Shaping a minibinder against a GmrSD restriction endonuclease domain

The surface our binder covers is a stretch of helices and loops, where aromatic side chains lie among lysines and arginines. It belongs to a GmrSD restriction endonuclease domain-containing protein from Bacteroidales, and the sequence here may be just one domain of that protein. Every structure and every effect on binding that follows is computed rather than measured.

Here is the target: MKELFSKNDRDGFYSWSGLRCFLYEYELHLQDNANSKVTWEDFNKRKKEDTIEHIYPQSANDIYWKKRFGHLKPTERRLYLNSLGNLLLLSRSKNSKLQNYDFDKKKCLKSKEGKDIGYYNGSYSEIEVAKESEWTTERIKERGLSMLQFMEERWKFKFKDWEIEKEEIQFPRK

And here is the starting minibinder, 82 residues long: GKEERRRRKRRRIKELRGEVEALRREVEARKEKNEEEITEMNISLFEFSAELYNLIDEDGEGEEEMREIFFAIQEIDALVNQ

Predicted complex (target, then binder):
């Protein structure tokens, strides 16, 4: 794995320079576009339009999040906050402010104009997340492992260490 | 400022093009598939794709060259991963 996942301890995967490109590739995977050729026009447009969302938010003051993450130490909460499985490309830059609401509201939110801006009405990645009834540490782990498994399959990685717990890449135990 | 940012972006685009071209020659020279070598090539492909993605902004400077690099990466991907 060398320097592929270069990131800092404070911001985890959120600081990874490959994050946005990877999340874009993951979105294509979910669209069943594995055999479809990606166009420059789409690649270019998606970069300009997409933003990074923390599903479990940075300012997690809602009772929903305190109930599900409040028992964790602050350092553990930060690891989950910035883990790969908690990070999401939003399909549109205009929906920007889901970041503190409870998970149910993030799934169904409407704008002041009545437009559906929640995860149910978003990208394939947003819809994948919206299928979960609740968002927990377990769901973050599961999504992160699935995303790393996709990465392994997409780029045919044959690392000795990759066959070991992918969780260690996401959540260093030491 | 903005002009310095454009100069830095233009310089990096030219460097990235050269790096991708060098990778193409390395891949084409090899006939034997080696799992370790294939993994290293794919790491480079991903890192080049990610850097190219990160260079895209509203400015549009160097877009034609970036488009050419994009296609070169796709061609190399096909060669490596068949």
């Amino acid at each position: 794995m060398k320097e592929l996942f270069s990131k800092n301890d404070r911001d985890g995967f959120y600081s990874w320079s490959g994050l946005r490109c990877f999340l874009y590739e993951y979105e294509l995977h979910l669209q069943d576009n594995a055999n479809s050729k990606v166009t420059w026009e789409d690649f270019n447009k998606r970069k300009k339009e997409d933003t990074i969302e923390h599903i479990y938010p940075q300012s997690a003051n809602d009772i929903y999040w305190k109930k599900r993450f409040g028992h964790l130490k602050p350092t553990e909460r930060r690891l989950y906050l910035n883990s790969l499985g908690n990070l999401l490309l939003l399909s549109r830059s205009k929906n920007s402010k889901l970041q503190n609401y409870d998970f149910d509201k993030k799934k169904c939110l409407k704008s002041k104009e009545g437009k559906d801006i929640g995860y149910y009405n978003g990208s394939y990645s947003e819809i994948e997340v919206a299928k979960e009834s609740e968002w927990t540490t377990e769901r973050i782990k599961e999504r992160g492992l699935s995303m790393l498994q996709f990465m392994e399959e997409r780029w045919k990685f044959k690392f000795k260490d990759w066959e070991i717990e992918k969780e260690e890449i996401q959540f260093p135990r030491k | 400022g903005k002009e310095e940012r454009r100069r830095r972006k233009r310089r990096r685009i030219k460097e990235l093009r050269g790096e991708v071209e060098a990778l193409r020659r390395e891949v084409e020279a090899r006939k034997e598939k080696n799992e370790e070598e294939i993994t290293e090539m794919n790491i480079s492909l991903f890192e080049f794709s990610a850097e190219l993605y990160n260079l895209i902004d509203e400015d549009g400077e160097g877009e034609e060259e970036m488009r050419e690099i994009f296609f070169a990466i796709q061609e190399i991907d096909a060669l490596v991963n068949q």

The binder meets the target with its second and third helices and the loop between them. Replacements are always in the binder, and we compare each variant with the current lead, initially the starting design.

We begin with isoleucine 43 to valine and asparagine 81 to glutamate. The isoleucine, on the second helix, rests on target Leu4 and Phe157; the asparagine, on the third, rests on Lys156. The modelled interface deteriorates. Valine keeps the same partners, but glutamate hardly reaches the lysine. A smaller hydrophobic side chain or the looser contact could each be responsible.

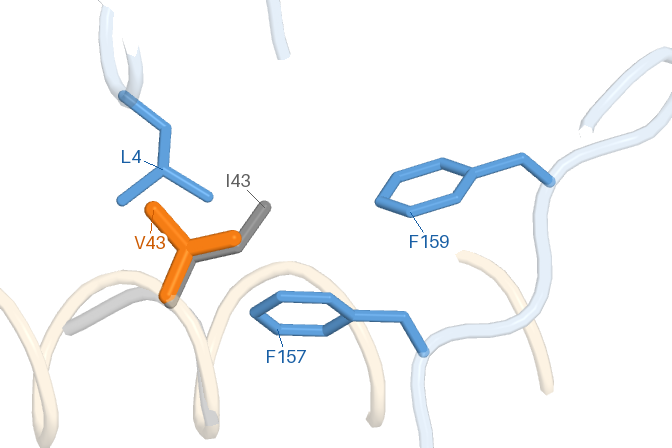
Isoleucine 43 to valine beside Leu4, Phe157 and Phe159, with the old side chain gray, the new one orange and target residues blue. Dashes in these pictures mark polar contacts in a single prediction; the text goes by what most predictions agree on, which may be fewer bonds.

Next come asparagine 54 to tyrosine and phenylalanine 70 to valine. The asparagine hydrogen-bonds to the backbone of target Ser17 and, through its own backbone, to Lys47. The phenylalanine, on the third helix, lies against target Val38, Thr39, Trp40 and Phe43. This pair is expected to hurt badly. Tyrosine makes neither bond and valine no longer reaches Val38, so polar anchoring and packing probably both suffer.

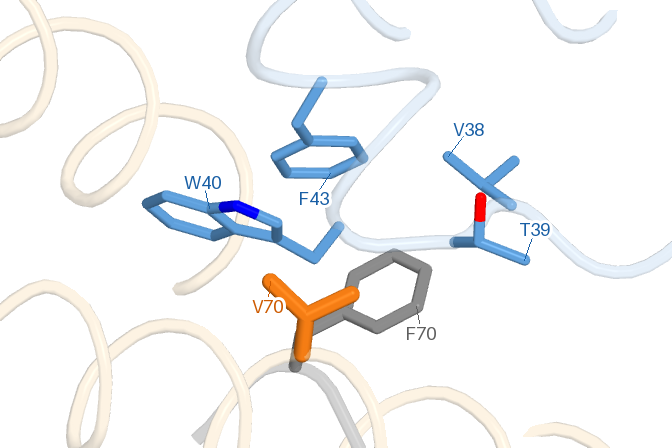
Phenylalanine 70 to valine, with target Val38, Thr39, Trp40 and Phe43.

Now take phenylalanine 46 to glutamine and glutamine 74 to leucine. The ring sits among target Leu4, Trp16, Gly18, Phe22, Met151 and Trp155, while the original glutamine bonds to the backbone of Val38. The modelled interface deteriorates severely, and no reliable binding arrangement emerges. A polar amide plausibly suits that oily pocket poorly, although leucine also cannot make the backbone bond.

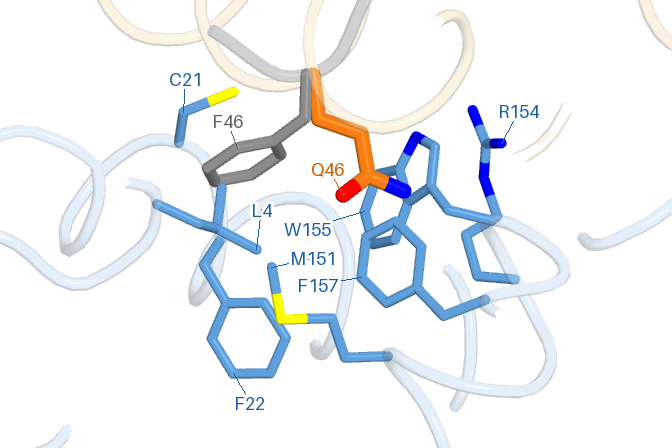
Phenylalanine 46 to glutamine, overlaid on the earlier design's pose, near target Leu4, Phe22, Met151 and Trp155.

Consider tyrosine 53 to methionine with isoleucine 56 to leucine. The tyrosine covers target Arg20, Cys21, Tyr24, Phe43 and Lys47, also hydrogen-bonding to that lysine. The isoleucine, in the loop, touches target Trp40, Phe43, Asn44, Lys47 and Lys48. The modelled interface holds steady, and the lead stays. Methionine keeps the tyrosine's packing partners without its side-chain bond, and leucine keeps all but Lys48. Similar hydrophobic coverage seems to suffice.

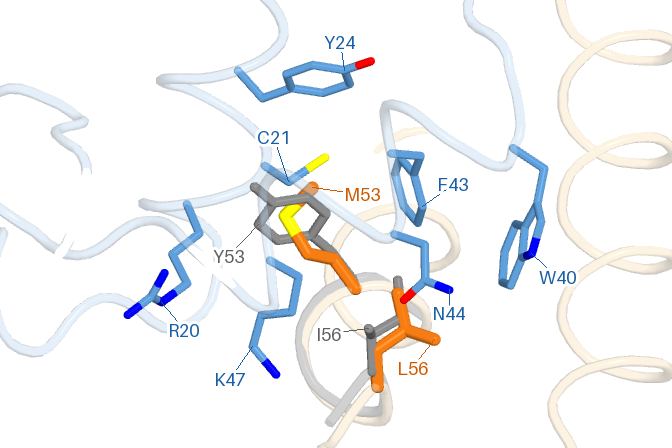
Tyrosine 53 to methionine and isoleucine 56 to leucine, with target Cys21, Tyr24, Trp40, Phe43 and Lys47.

We turn to glutamate 58 to aspartate and aspartate 77 to glutamate. The first, in the loop, leans on target Lys48; the second, on the third helix, forms a salt bridge with Arg154. The modelled interface improves, and both replacements enter the current lead. Aspartate only grazes Lys48 in this model, while glutamate keeps the bridge. Its extra length may reach the arginine more comfortably, but we cannot divide the credit.

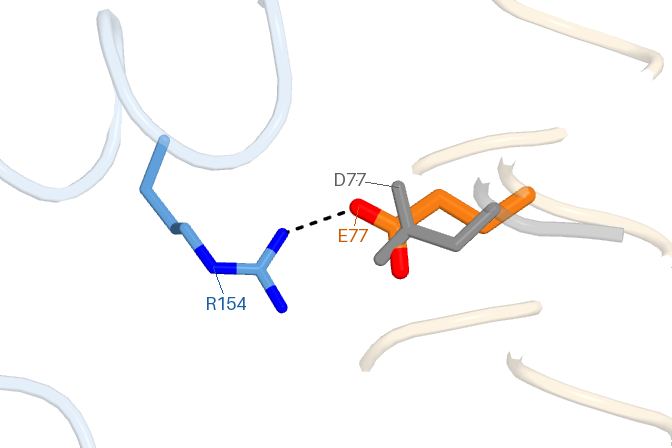
Aspartate 77 to glutamate beside target Arg154.

On that background we try alanine 50 to valine and tyrosine 53 to lysine. The alanine touches target Cys21, beside the tyrosine's broad patch. Together they are expected to hurt considerably. Valine adds contacts with target Ser17 and Gly18. Lysine bonds to the backbone of target Phe43 but abandons Arg20, Tyr24 and Lys47, and binder Phe46 loses part of its pocket. Crowding, or a positive charge among basic neighbours, could explain this.

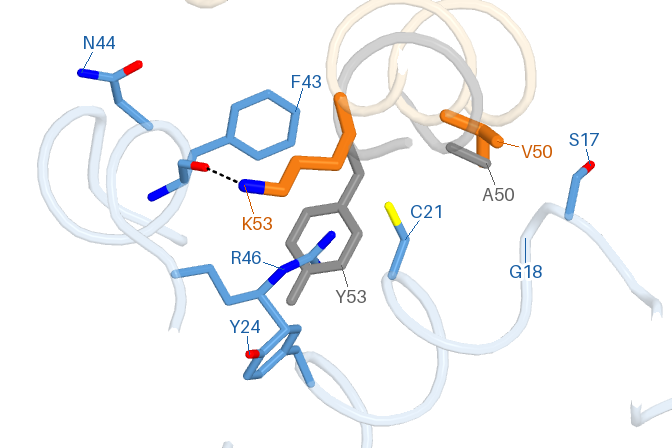
Tyrosine 53 to lysine and alanine 50 to valine, with target Ser17, Gly18, Cys21, Tyr24 and Phe43.

What about glycine 18 to glutamate and glutamate 61 to valine? These lie in the binder's first helix and its loop, and neither has a steady target contact. The modelled interface improves, so both join the current lead. The new residues make no steady contact either, leaving the gain unexplained by contacts. Replacing a flexible glycine may steady the helix, though that is conjecture.

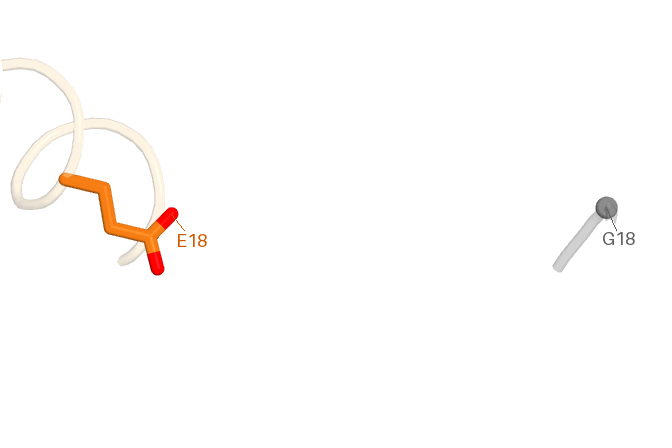
Glycine 18 to glutamate, with the old binder overlaid on the new pose and no target residue near enough to draw.

Now we have asparagine 54 to lysine and aspartate 58 to serine. In the current lead, the asparagine bonds to the backbone of target Ser17 and the aspartate rests against Lys48. These replacements are expected to hurt. The new lysine merely brushes Ser17, and serine has no steady partner. Losing the bond may matter, as may making the binder more positive beside a basic surface.

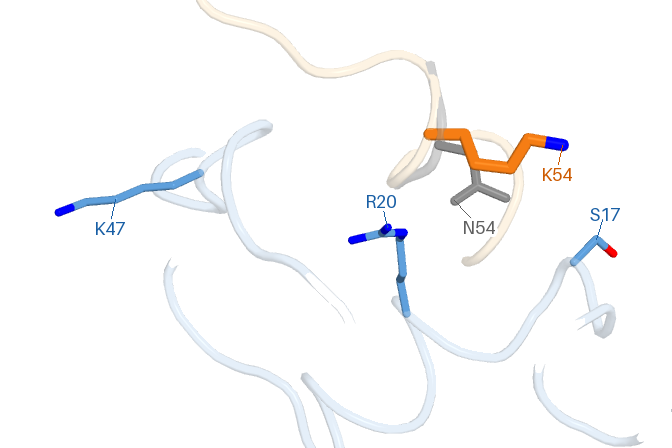
Asparagine 54 to lysine, with target Ser17, Arg20 and Lys47.

Next are threonine 39 to valine and phenylalanine 70 to histidine. The threonine touches target Phe157 and Phe159 and bonds to the backbone of Lys158; the ring occupies the patch around Trp40. The modelled interface deteriorates sharply. The binder shifts, valine retains only Phe157, and histidine scarcely meets Trp40. Valine lacks the bonding hydroxyl and histidine is more polar than phenylalanine, so two separate footholds probably weaken.

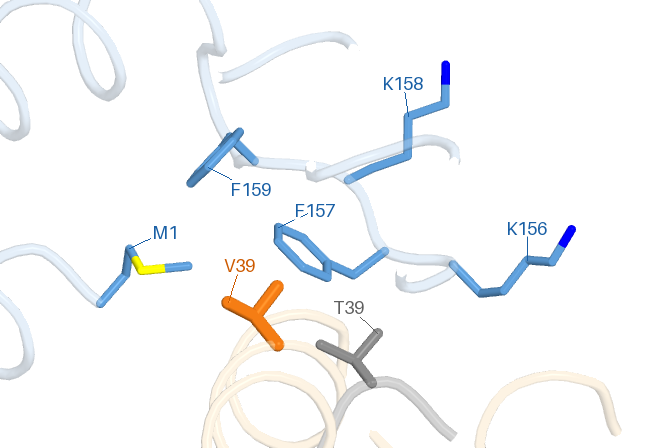
Threonine 39 to valine, with target Lys156, Phe157, Lys158 and Phe159.

Another variant combines phenylalanine 46 to arginine with serine 49 to threonine. The ring fills its hydrophobic pocket, whereas the serine only skims target Cys21 and Phe43. The pair is expected to hurt greatly. No trustworthy arrangement is found, so we have no new contacts to read. Burying a charge is the likelier problem, though threonine may contribute.

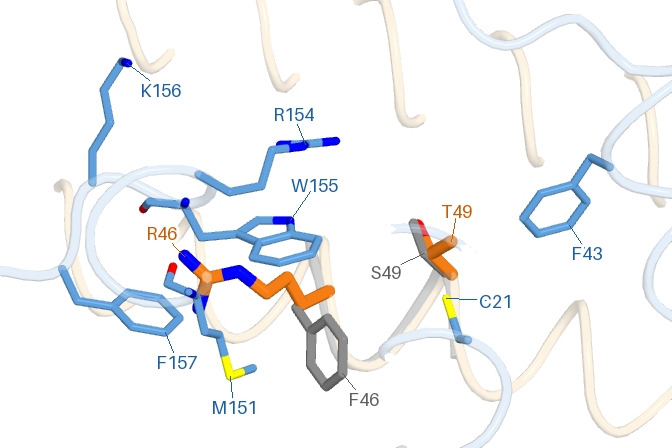
Phenylalanine 46 to arginine and serine 49 to threonine, overlaid on the earlier design's pose, near target Cys21, Phe43, Met151 and Trp155.

Then there is phenylalanine 71 to lysine with glutamate 77 to tyrosine. This phenylalanine leans on target Trp40, and the glutamate pairs with Arg154. The modelled interface is essentially unchanged, and we keep the lead. Lysine loses steady contact, but tyrosine bonds to the backbone of Arg154 and rests on Trp155. Those gains may offset the lost packing and salt bridge.

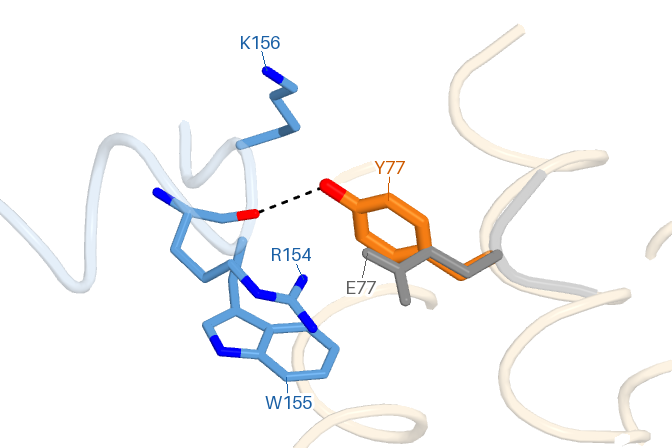
Glutamate 77 to tyrosine, with target Arg154, Trp155 and Lys156.

We return to alanine 50 to valine, now with tyrosine 53 to phenylalanine. Both original residues touch target Cys21, and the tyrosine extends to Lys47. Here the modelled interface deteriorates steeply. Valine adds a contact with target Gly18, phenylalanine loses Lys47, and binder Phe46 slips away from Gly18 and Phe22. Both variants carrying this valine disturb that pocket, suggesting crowding, though neither isolates it.

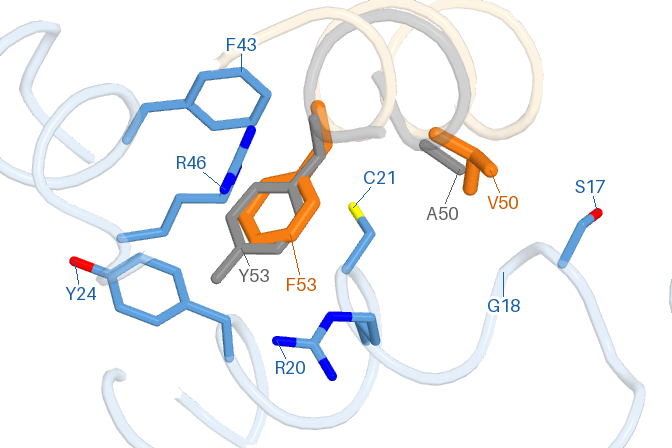
Tyrosine 53 to phenylalanine and alanine 50 to valine, with target Gly18, Arg20, Cys21, Tyr24 and Phe43.

Take phenylalanine 70 to asparagine and glutamate 77 to serine, replacing the ring against target Trp40 and the bridge to Arg154. The combination is expected to hurt a great deal. Asparagine touches target Phe43 and bonds to the backbone of Val38, but binder Gln74 loses its own bond there, and serine finds no steady partner. One exchanged hydrogen bond apparently cannot repay the lost packing and charge pairing.

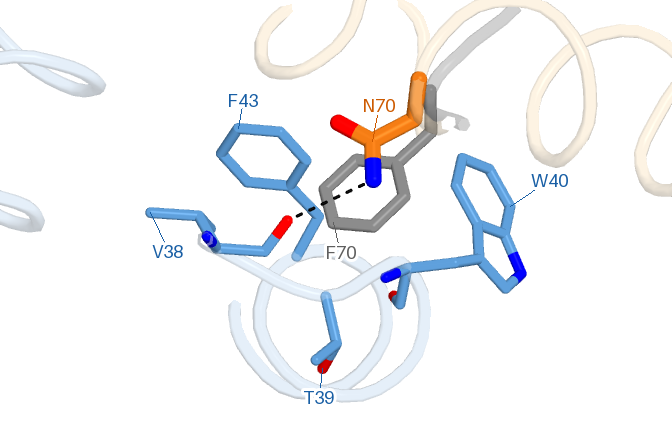
Phenylalanine 70 to asparagine, with target Val38, Thr39, Trp40 and Phe43.

Now pair tyrosine 53 to phenylalanine with arginine 67 to lysine. The tyrosine spans its patch from target Arg20 to Lys47, and the arginine lies on Trp40. The modelled interface deteriorates substantially. Lysine still touches Trp40, while phenylalanine again misses Lys47. Since the methionine variant keeps that contact and fares as well as its lead, reaching Lys47 may matter more than the hydroxyl itself. The arginine replacement could also contribute.

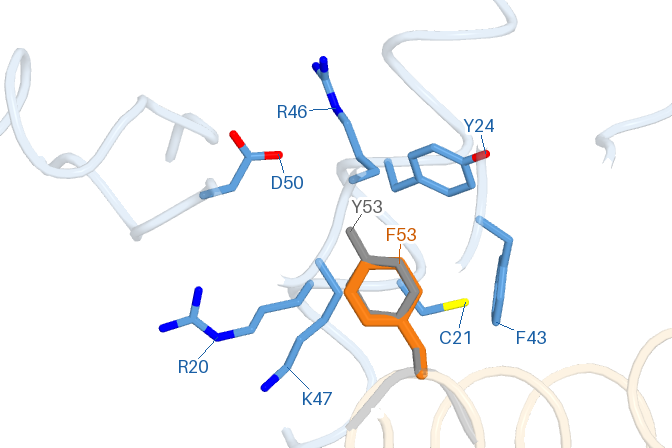
Tyrosine 53 to phenylalanine, with target Arg20, Cys21, Tyr24, Phe43 and Lys47.

We move to aspartate 57 to asparagine and glutamate 63 to histidine. The loop aspartate just grazes target Lys48, and the glutamate, on the third helix, bonds to Asn44. These are expected to make little difference, so the lead stands. Asparagine has no steady contact, and histidine trades the bond for packing on target Trp40, perhaps an even exchange.

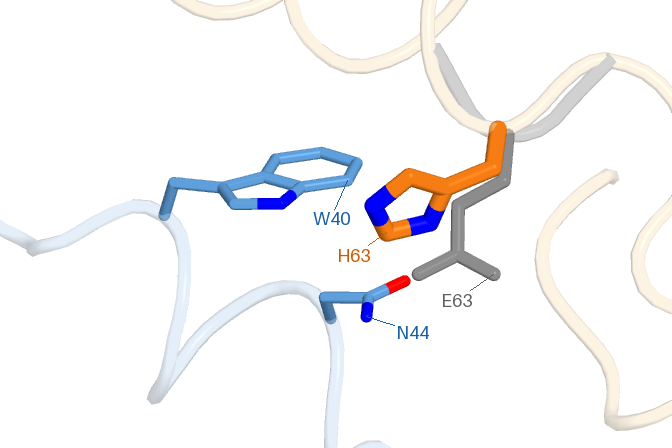
Glutamate 63 to histidine, with target Trp40 and Asn44.

Consider glutamate 63 to aspartate with phenylalanine 70 to histidine. The glutamate bonds to target Asn44, and the ring spans Val38, Thr39, Trp40 and Phe43. The modelled interface deteriorates heavily. Aspartate makes no steady contact, and histidine bonds to and rests on Trp40 alone. Because the previous variant tolerates losing the Asn44 bond, the shrunken ring contact is the stronger suspect.

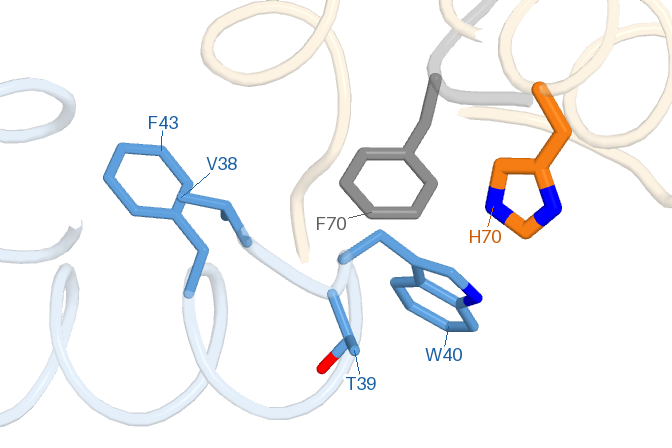
Phenylalanine 70 to histidine, with target Val38, Thr39, Trp40 and Phe43.

The best design overall carries glycine 18 to glutamate, glutamate 58 to aspartate, glutamate 61 to valine and aspartate 77 to glutamate. Its modelled interface is confidently predicted and much improved over the start.

Its sequence is: GKEERRRRKRRRIKELREEVEALRREVEARKEKNEEEITEMNISLFEFSAELYNLIDDDGVGEEEMREIFFAIQEIEALVNQ

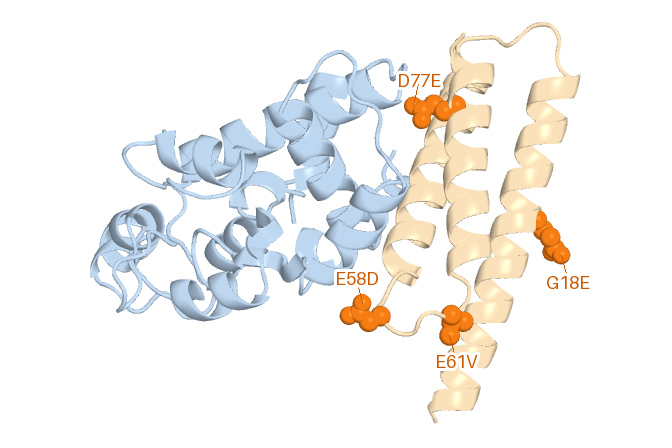
The final complex, with the target pale blue, the binder pale orange and side chains that differ from the start as orange spheres.

So what does this target want? Because replacements come in pairs, these preferences are inferences. The predictions favor large hydrophobic rings at binder positions 46 and 70, one in the pocket by target Phe22 and Trp155, the other against Trp40 and Phe43. Between them, they favor a small alanine at 50, tyrosine or methionine reaching target Lys47 from 53, and isoleucine or leucine at 56.

Around that core, the predictions favor keeping binder Thr39 and Asn54 for bonds to the target backbone, Ile43 for packing, and an acidic residue at 58 near target Lys48. Position 77 suits glutamate beside target Arg154, with tyrosine a possible alternative, while 57, 63 and 71 appear more forgiving. They argue against polar, charged or smaller substitutes for the two rings, added bulk at 50, and lysine at 53 or 54.